Mutating a minibinder against a bacterial DUF7710 domain-containing protein

Target sequence: MPSIHNPDSIWVFHGEAAQFSGGLFSTKVNAEDWITRHQLTGILTRYPLDTGVYDWAIDRQYFQPRKEYQRSPRFIGRFTSASQEHEHYVNGKREGDSDEFSTETGNDVSDQ

Starting binder sequence: QPLTEWGELFVQEMKFAKAPKDAEALLHHLSKRLSEQELADLVASVQANIDSLSPKVQHFFRAFKREFERRYQ

Here is the predicted structure of the unmutated complex.
């Protein structure tokens, strides 16, 4: 049976005040252990391997370039997506979500 | 006033957001790539167009703007 997981990804930690990532991890558990051990504050984000985030977002239909500047090298090189799986940490503890929006596509009734 | 290139990104990305922390994550990552002025221009352009945006995008813009203000004010 084909897998529905994304086997070609890694987890990247960026500290709240850091310009650059603090660590790359093959599994979420390894990353969380490291974050917890050091009581870190920041965001852990899942990145596709061998596919840039811009291309990944377009392939997944999370982003559609609508104007020419959105295809420029300057835009692509600075691109980021809120649709990448991520976890927030404060002092080594994962923050929970308390105020989720009930409709994920605006005014339409849809599942989460 | 039209959306800036990063305002366009914000609007498109928030279509798929599930929680305010998604907007906060976007601000976090944009802060590593954009200047304070580019972020301010993003915020101003979205605010100028807010009434034409869906309730979902408006909701997440409030979280995004709050995080911007926390970081730069």
């Amino acid at each position: 049976m084909p897998s529905i997981h994304n086997p070609d990804s890694i987890w990247v930690f960026h500290g709240e005040a850091a310009q650059f990532s603090g660590g790359l991890f093959s599994t979420k558990v390894n990353a969380e252990d490291w974050i917890t051990r050091h009581q870190l504050t920041g965001i852990l984000t899942r990145y596709p391997l061998d596919t840039g985030v811009y291309d990944w977002a377009i392939d997944r239909q999370y982003f559609q370039p609508r104007k020419e500047y959105q295809r420029s090298p300057r835009f692509i090189g600075r691109f980021t997506s809120a649709s990448q799986e991520h976890e927030h940490y404060v002092n080594g503890k994962r923050e929970g979500d308390s105020d989720e929006f009930s409709t994920e596509t605006g005014n339409d009734v849809s599942d989460q | 006033q039209p959306l800036t290139e990063w305002g366009e990104l914000f609007v498109q990305e928030m279509k798929f957001a599930k929680a305010p922390k998604d907007a906060e994550a976007l601000l976090h990552h944009l802060s590593k790539r954009l200047s304070e002025q580019e972020l301010a221009d993003l915020v101003a352009s979205v605010q100028a167009n807010i009434d034409s945006l869906s309730p979902k995008v408006q909701h997440f813009f409030r979280a995004f703007k709050r995080e911007f203000e926390r970081r730069y004010q």

The site on the target, a bacterial DUF7710 domain-containing protein, combined helices, loops and strands. The first helix of the 73-residue binder lay against the target's Phe63, Tyr69, Phe75 and Phe79, with Arg66 and Lys67 alongside. The second ran from the target's His86 and His88, past Ile43 and Thr80, to the loop around Glu16, while the third reached Arg74 and Arg78. All structures and binding outcomes here were computed, and none was measured. Each mutant was compared with the parent, meaning the best design up to that point.

Mutating binder glutamate 38 to alanine gave a predicted loss. From the third helix, Glu38 had formed salt bridges with the target's Arg74 and Arg78, whereas alanine made no steady contact. Removing a negative charge beside these arginines was the likely cost, and the parent was retained.

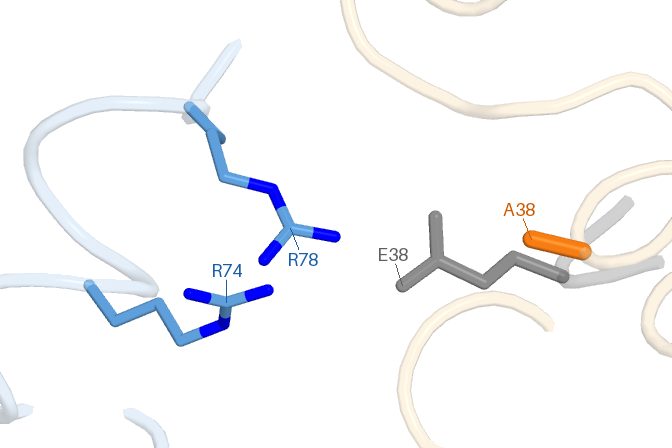
Glutamate 38 to alanine near the target's Arg74 and Arg78, with the old side chain in gray, the new one in orange and target residues in blue. These views use one predicted model apiece and draw its polar contacts as dashes; a bond that most other predictions lack is treated as absent in the text.

Changing leucine 9 to phenylalanine, in the binder's first helix, made the modelled interaction stronger. Leucine had rested against the target's Phe63 and Phe79, and the ring kept these partners while also reaching Phe75. A larger, flat side chain probably filled this aromatic patch more completely. Nearby, binder Gln12 gave up its packing against the target's Phe63 and gained a hydrogen bond to Gln70. This mutant became the parent.

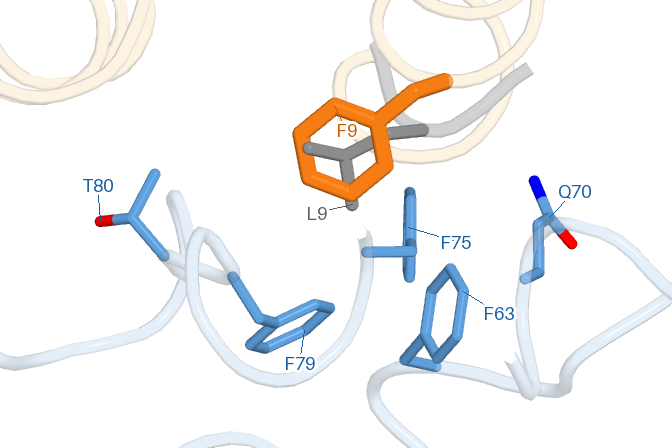
Leucine 9 to phenylalanine among the target's Phe63, Phe75 and Phe79.

Glutamate 13 to glutamine, together with lysine 18 to asparagine, was predicted to destabilize the complex. In the binder's first helix, Gln13 preserved the glutamate's hydrogen bond to the backbone of the target's Ala82. Position 18, in the following loop, only grazed the target, at Asp99 before and at Glu100 to Ser102 afterward. A neutral amide may have been a weaker hydrogen-bond partner than a carboxylate, but the loss could not be assigned to either mutation, and neither was kept.

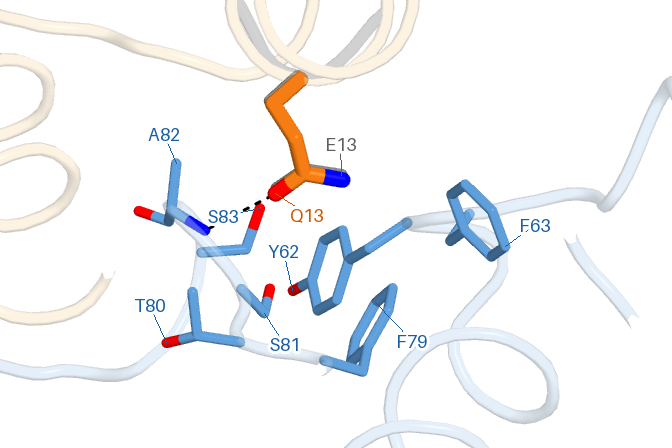
Glutamate 13 to glutamine beside the target's Thr80, Ser81 and Ala82.

With histidine 28 changed to asparagine in the binder's second helix, the modelled interaction became much weaker. The histidine ring had lain against the target's His14 and Ile43, but asparagine scarcely reached Ile43. Binder Lys32 also lost hydrogen bonds with the target's Gly15, Glu16 and Gln19. The smaller polar group apparently left uncovered a surface that a ring could occupy, and the mutant was discarded.

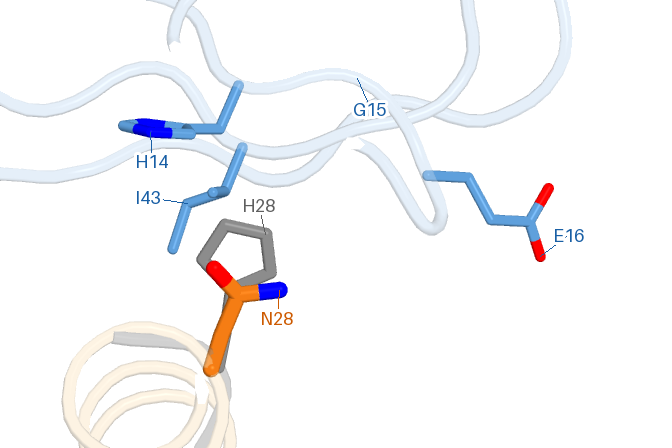
Histidine 28 to asparagine near the target's His14, Gly15, Glu16 and Ile43.

A predicted loss followed the mutation of leucine 34 to methionine, in the loop after the binder's second helix. Leucine had packed against the target's Arg78, while methionine only brushed it. Arginine offers nonpolar surface along its side chain, and branched leucine may have matched it better than flexible methionine did. Leucine stayed.

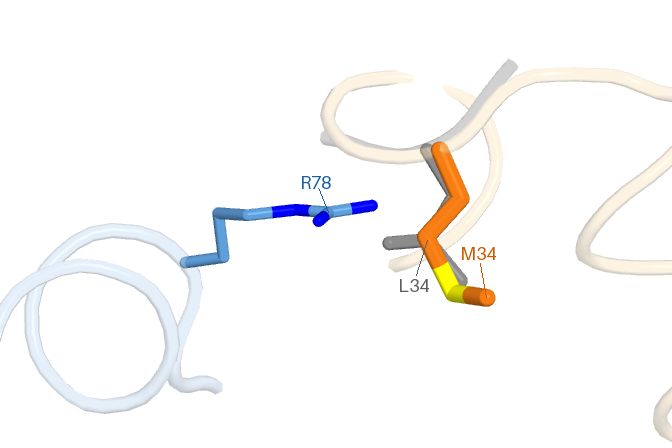
Leucine 34 to methionine next to the target's Arg78.

Proline 20 to aspartate, at the start of the binder's second helix, left predicted binding about the same. Proline had made only glancing contact with the target's Ser98 and Asp99. Aspartate lay against Asp99, bringing like charges together, and binder Asp22 stopped packing against the target's His86. Any penalty seemed small or offset at this edge of the site, and the parent was unchanged.

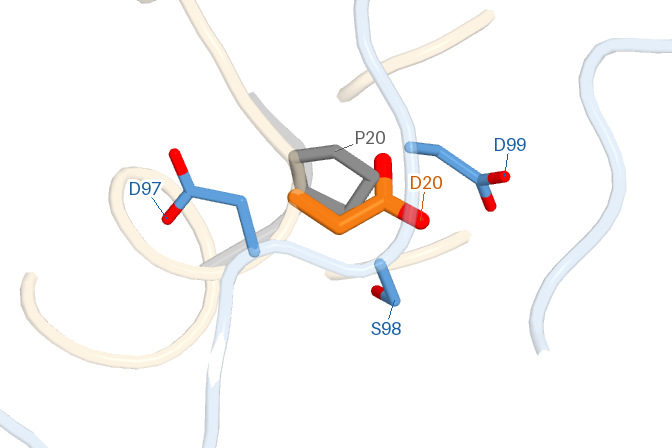
Proline 20 to aspartate near the target's Asp97, Ser98 and Asp99.

Replacing proline 55 with isoleucine in the binder's fourth helix made no appreciable difference to the modelled interaction. Neither residue held a steady contact with the target. Binder Lys32 lost its hydrogen bonds to the backbone of the target's Gly15 and Glu16, as did binder Arg33 to that of Arg78, which suggested that these particular bonds could lapse at little cost. The mutation was not adopted.

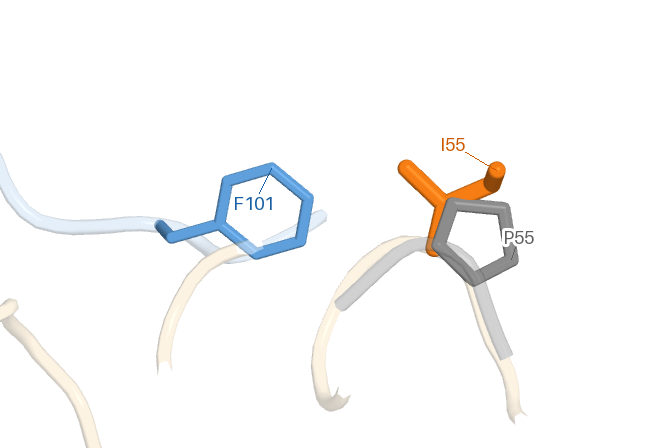
Proline 55 to isoleucine, shown with the target's Phe101.

The mutation of glutamate 13 to threonine was predicted to destabilize the complex greatly. Threonine touched the target's Ala82 but did not make the glutamate's hydrogen bond to its backbone, and binder Glu8 lost its packing against the target's Lys67. The short, neutral side chain probably could not supply a well-placed acceptor, and its branching is also less suited to a helix. Glu13 was retained.

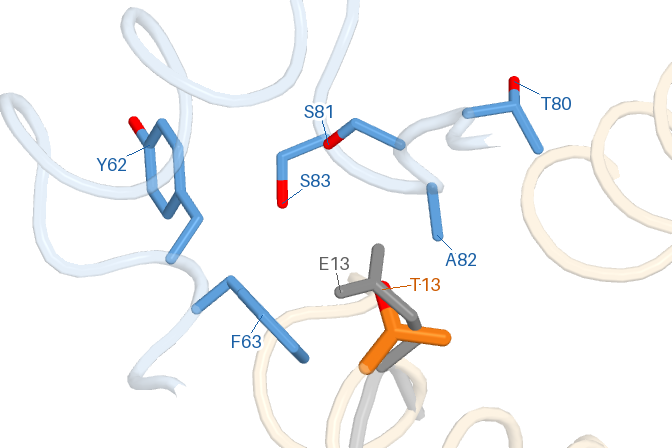
Glutamate 13 to threonine beside the target's Ser81, Ala82 and Ser83.

Combining glutamate 5 to proline with proline 20 to aspartate produced a predicted gain. Near the start of the binder's first helix, Glu5 had packed against the target's Tyr69 and made a backbone hydrogen bond to it. Pro5 lay against both Lys67 and Tyr69, and the backbone bond moved to Gln70. Binder Leu3 gained a backbone hydrogen bond to the target's Lys67, and binder Glu8 switched its salt bridge from Lys67 to Arg66.

Binder Asp20 made no steady contact this time and had been neutral alone, so Pro5 was the likelier source of the gain. Proline is well tolerated in a helix's first turn, where its rigid ring may have helped seat the chain. Both mutations passed into the new parent.

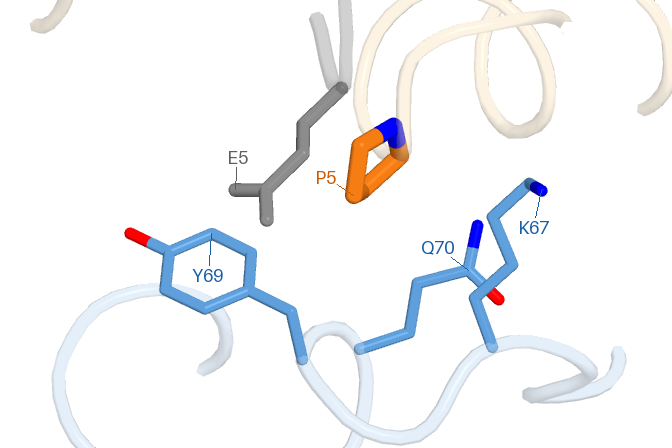
Glutamate 5 to proline against the target's Lys67, Tyr69 and Gln70.

The modelled interaction weakened when lysine 21, in the binder's second helix, was mutated to asparagine. Both residues packed against the target's His88 and made a backbone hydrogen bond to it, so the local contacts did not explain the result. Farther away, binder Leu3 and Pro5 lost their hold on the target's Lys67, and Pro5's backbone bond shifted from Gln70 to Tyr69. The parent kept its lysine.

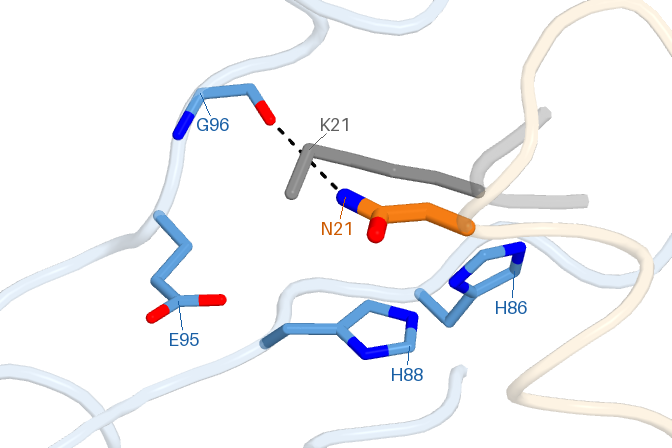
Lysine 21 to asparagine near the target's His86 and His88.

Glutamate 13 to aspartate, paired with glutamate 38 to methionine, brought a large predicted loss. In the parent, Glu13 had hydrogen-bonded to the target's Ser81 and the backbone of Ala82, and Glu38 had formed a salt bridge with Arg78. The mutant could not be placed on the target with confidence, so its contacts were unknown. Shortening one acid and removing the other could each have contributed, and the pair was rejected.

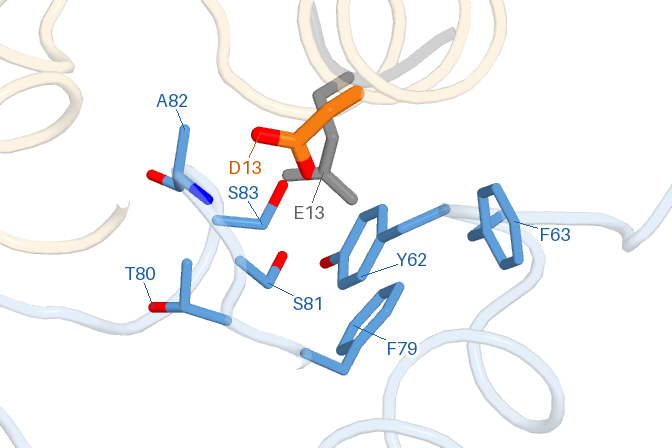
Glutamate 13 to aspartate, overlaid on the parent's pose, near the target's Ser81 and Ala82.

Mutating arginine 71 to glycine in the binder's fourth helix was predicted to destabilize the complex severely. Arginine had only skimmed the target's Glu16, and glycine made no steady contact, a difference that seemed too small to explain the outcome. At the other end of the binder, Leu3 and Pro5 again lost contacts with the target's Lys67 and Gln70. Glycine may have loosened the helix, or a longer-range attraction to Glu16 may have mattered. Arg71 remained.

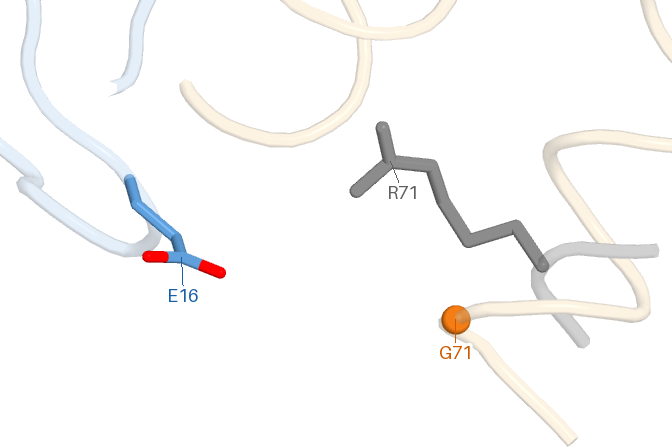
Arginine 71 to glycine, shown with the target's Glu16.

Histidine 28 to phenylalanine was predicted to stabilize the complex. In this parent the histidine had packed only against the target's Ile43, whereas phenylalanine spread across His14, Gly15, Glu16, Gly42 and Ile43. Binder Lys32 ceded its contact with the target's His14. Glycines leave backbone exposed for a flat ring to lie on, and the order of asparagine, histidine and phenylalanine suggested a preference for broad nonpolar coverage. The Phe28 mutant took over as parent.

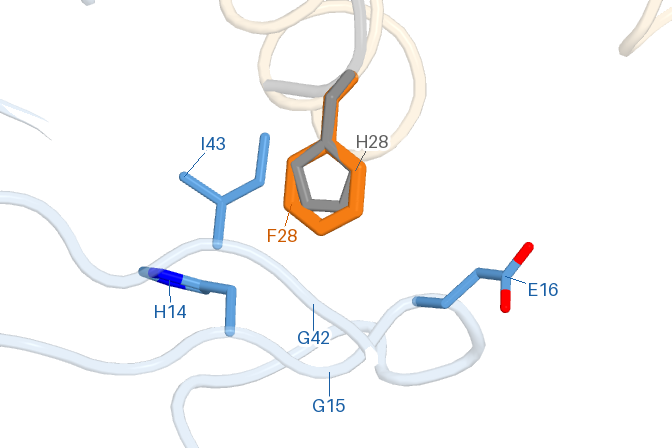
Histidine 28 to phenylalanine over the target's His14, Gly15, Glu16, Gly42 and Ile43.

Returning proline 5 to glutamate resulted in a predicted loss. Glu5 kept contact with the target's Tyr69 but not Lys67, and its backbone bond went from Gln70 back to Tyr69. Binder Leu3 lost its bond to the target's Lys67, and binder Glu8 swung from Arg66 back to Lys67. Because Asp20 was present in both designs, this comparison isolated the benefit of Pro5, which was kept.

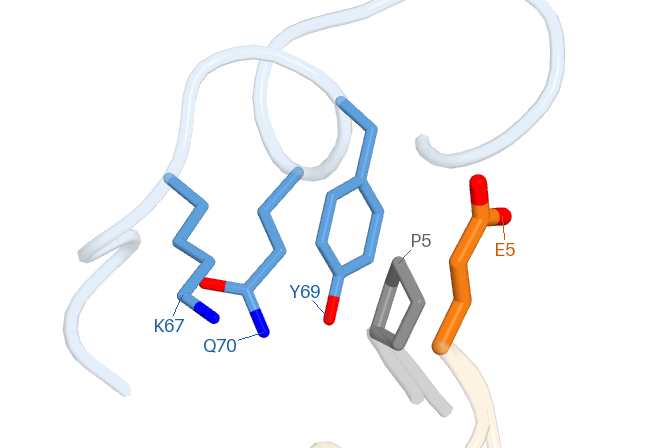
Proline 5 to glutamate beside the target's Lys67, Tyr69 and Gln70.

With phenylalanine 9 changed to tryptophan, the modelled interaction was essentially unchanged. Tryptophan maintained the packing against the target's Phe63, Phe75 and Phe79, and added contact with Thr80 and a hydrogen bond to its backbone. However, binder Arg33 lost its hydrogen bond to the target's Tyr47 and its packing against Thr80. The gains and losses may have cancelled, and Phe9 stayed in the parent.

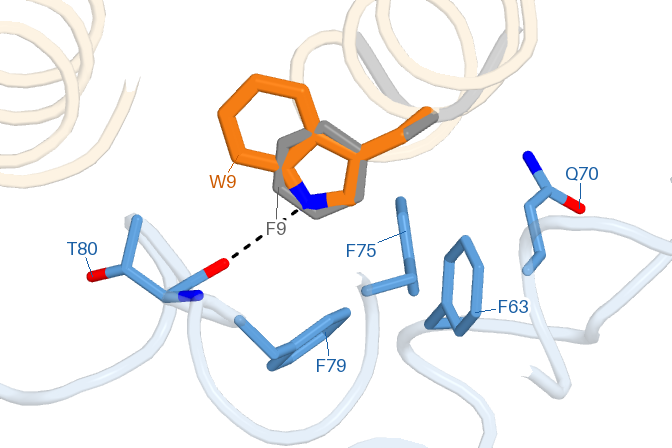
Phenylalanine 9 to tryptophan among the target's Phe63, Phe75, Phe79 and Thr80.

Glutamate 8 to serine, in the binder's first helix, had little effect on predicted binding. Glutamate had packed against the target's Arg66 and Lys67, with a salt bridge to Arg66 and a hydrogen bond to Gln70. Serine kept only the Lys67 contact. Since Glu8 had changed partners from model to model, its interactions were plausibly mobile and worth little more than the contacts with water they replaced. The parent was left as it was.

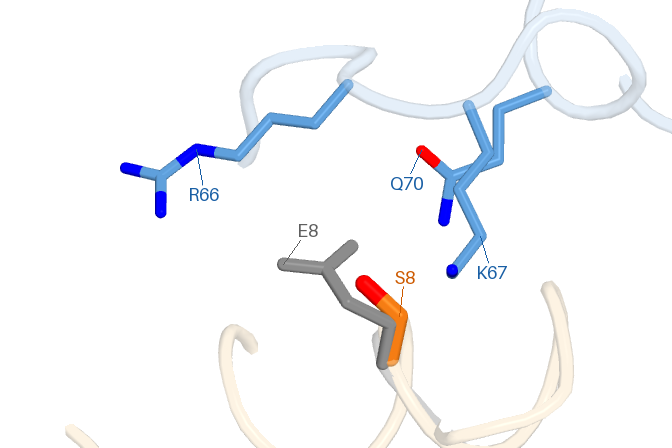
Glutamate 8 to serine near the target's Arg66, Lys67 and Gln70.

Substituting phenylalanine 9 to isoleucine weakened the modelled interaction. Isoleucine still touched the target's Phe63, Phe75 and Phe79, so its partners alone did not account for the loss, although binder Glu8 did move from the target's Arg66 to Lys67. With leucine and isoleucine each falling short of phenylalanine, and tryptophan matching it, the patch appeared to prefer an aromatic ring. Phe9 was retained.

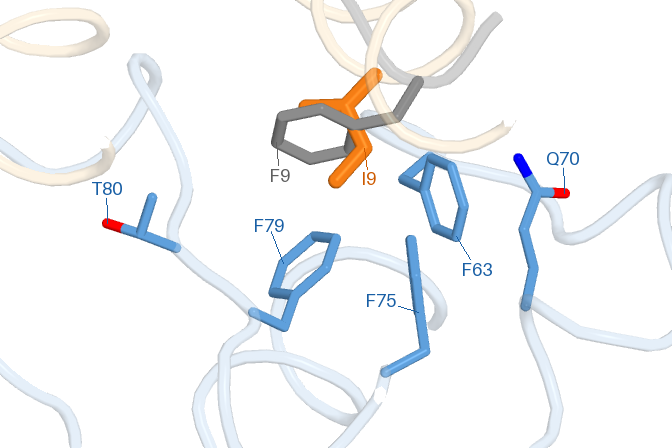
Phenylalanine 9 to isoleucine among the target's Phe63, Phe75 and Phe79.

Glutamate 38 to alanine, made this time in the Phe28 parent, gave a large predicted loss. The salt bridge to the target's Arg78 disappeared, and binder Arg33 lost backbone hydrogen bonds with Arg78 and Phe79. The glutamate may therefore have helped hold this whole stretch of the target against the binder. The mutant was set aside.

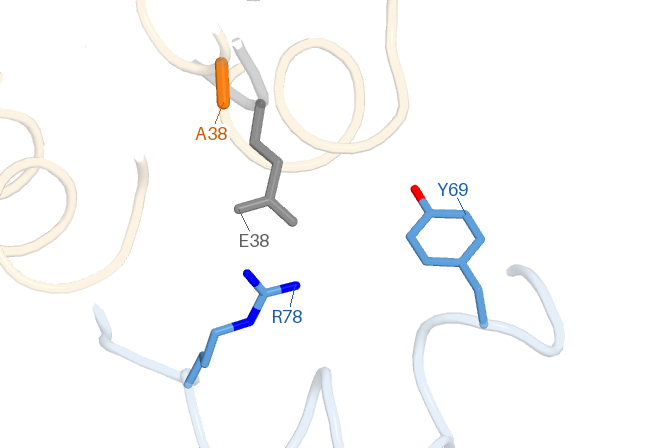
Glutamate 38 to alanine, shown with the target's Tyr69 and Arg78.

The mutation of glutamate 38 to glutamine made the modelled interaction far weaker. Glutamine barely reached the target's Arg78 in place of the salt bridge, and binder Leu3 and Pro5 lost contacts with the target's Lys67 and Gln70. As glutamine is nearly the same size as glutamate, the result pointed to charge as the property that mattered. The parent kept Glu38.

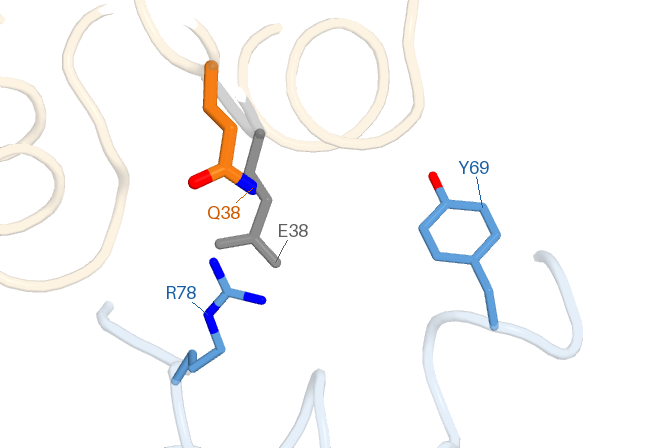
Glutamate 38 to glutamine, shown with the target's Tyr69 and Arg78.

The best design overall was the Phe28 parent, which carried glutamate 5 to proline, leucine 9 to phenylalanine, proline 20 to aspartate and histidine 28 to phenylalanine. It showed a large predicted gain over the starting binder, and its interface was modelled with confidence.

Final binder sequence: QPLTPWGEFFVQEMKFAKADKDAEALLFHLSKRLSEQELADLVASVQANIDSLSPKVQHFFRAFKREFERRYQ

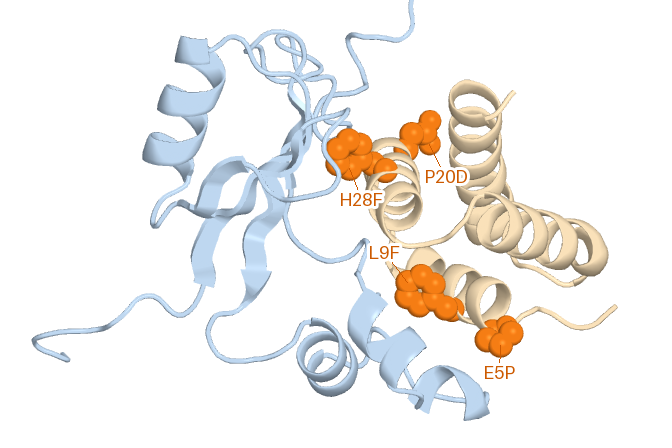
The final complex, with the target in pale blue, the binder in pale orange and the side chains that differ from the start as orange spheres.

For this target, the predictions favored aromatic rings at two binder positions: phenylalanine or tryptophan at 9, against the target's Phe63, Phe75 and Phe79, and phenylalanine at 28, over the surface formed by His14, Gly15, Gly42 and Ile43. They favored glutamate at binder position 13 for hydrogen bonding at the target's Ser81 and Ala82, and glutamate at 38 for pairing with Arg78. Proline was preferred at binder position 5, beside the target's Lys67 and Tyr69, and leucine at 34, against Arg78. Binder Trp6, His29, Lys32 and Arg33 also lined the interface but were never mutated.

The predictions argued against the aliphatic side chains tried at binder position 9, a small polar one at 28, threonine at 13 and loss of the charge at 38. They also disfavored asparagine at 21 and glycine at 71, for less clear reasons. Binder positions 8, 20 and 55 tolerated the substitutions tried, making them the likeliest places to vary the sequence without a predicted loss.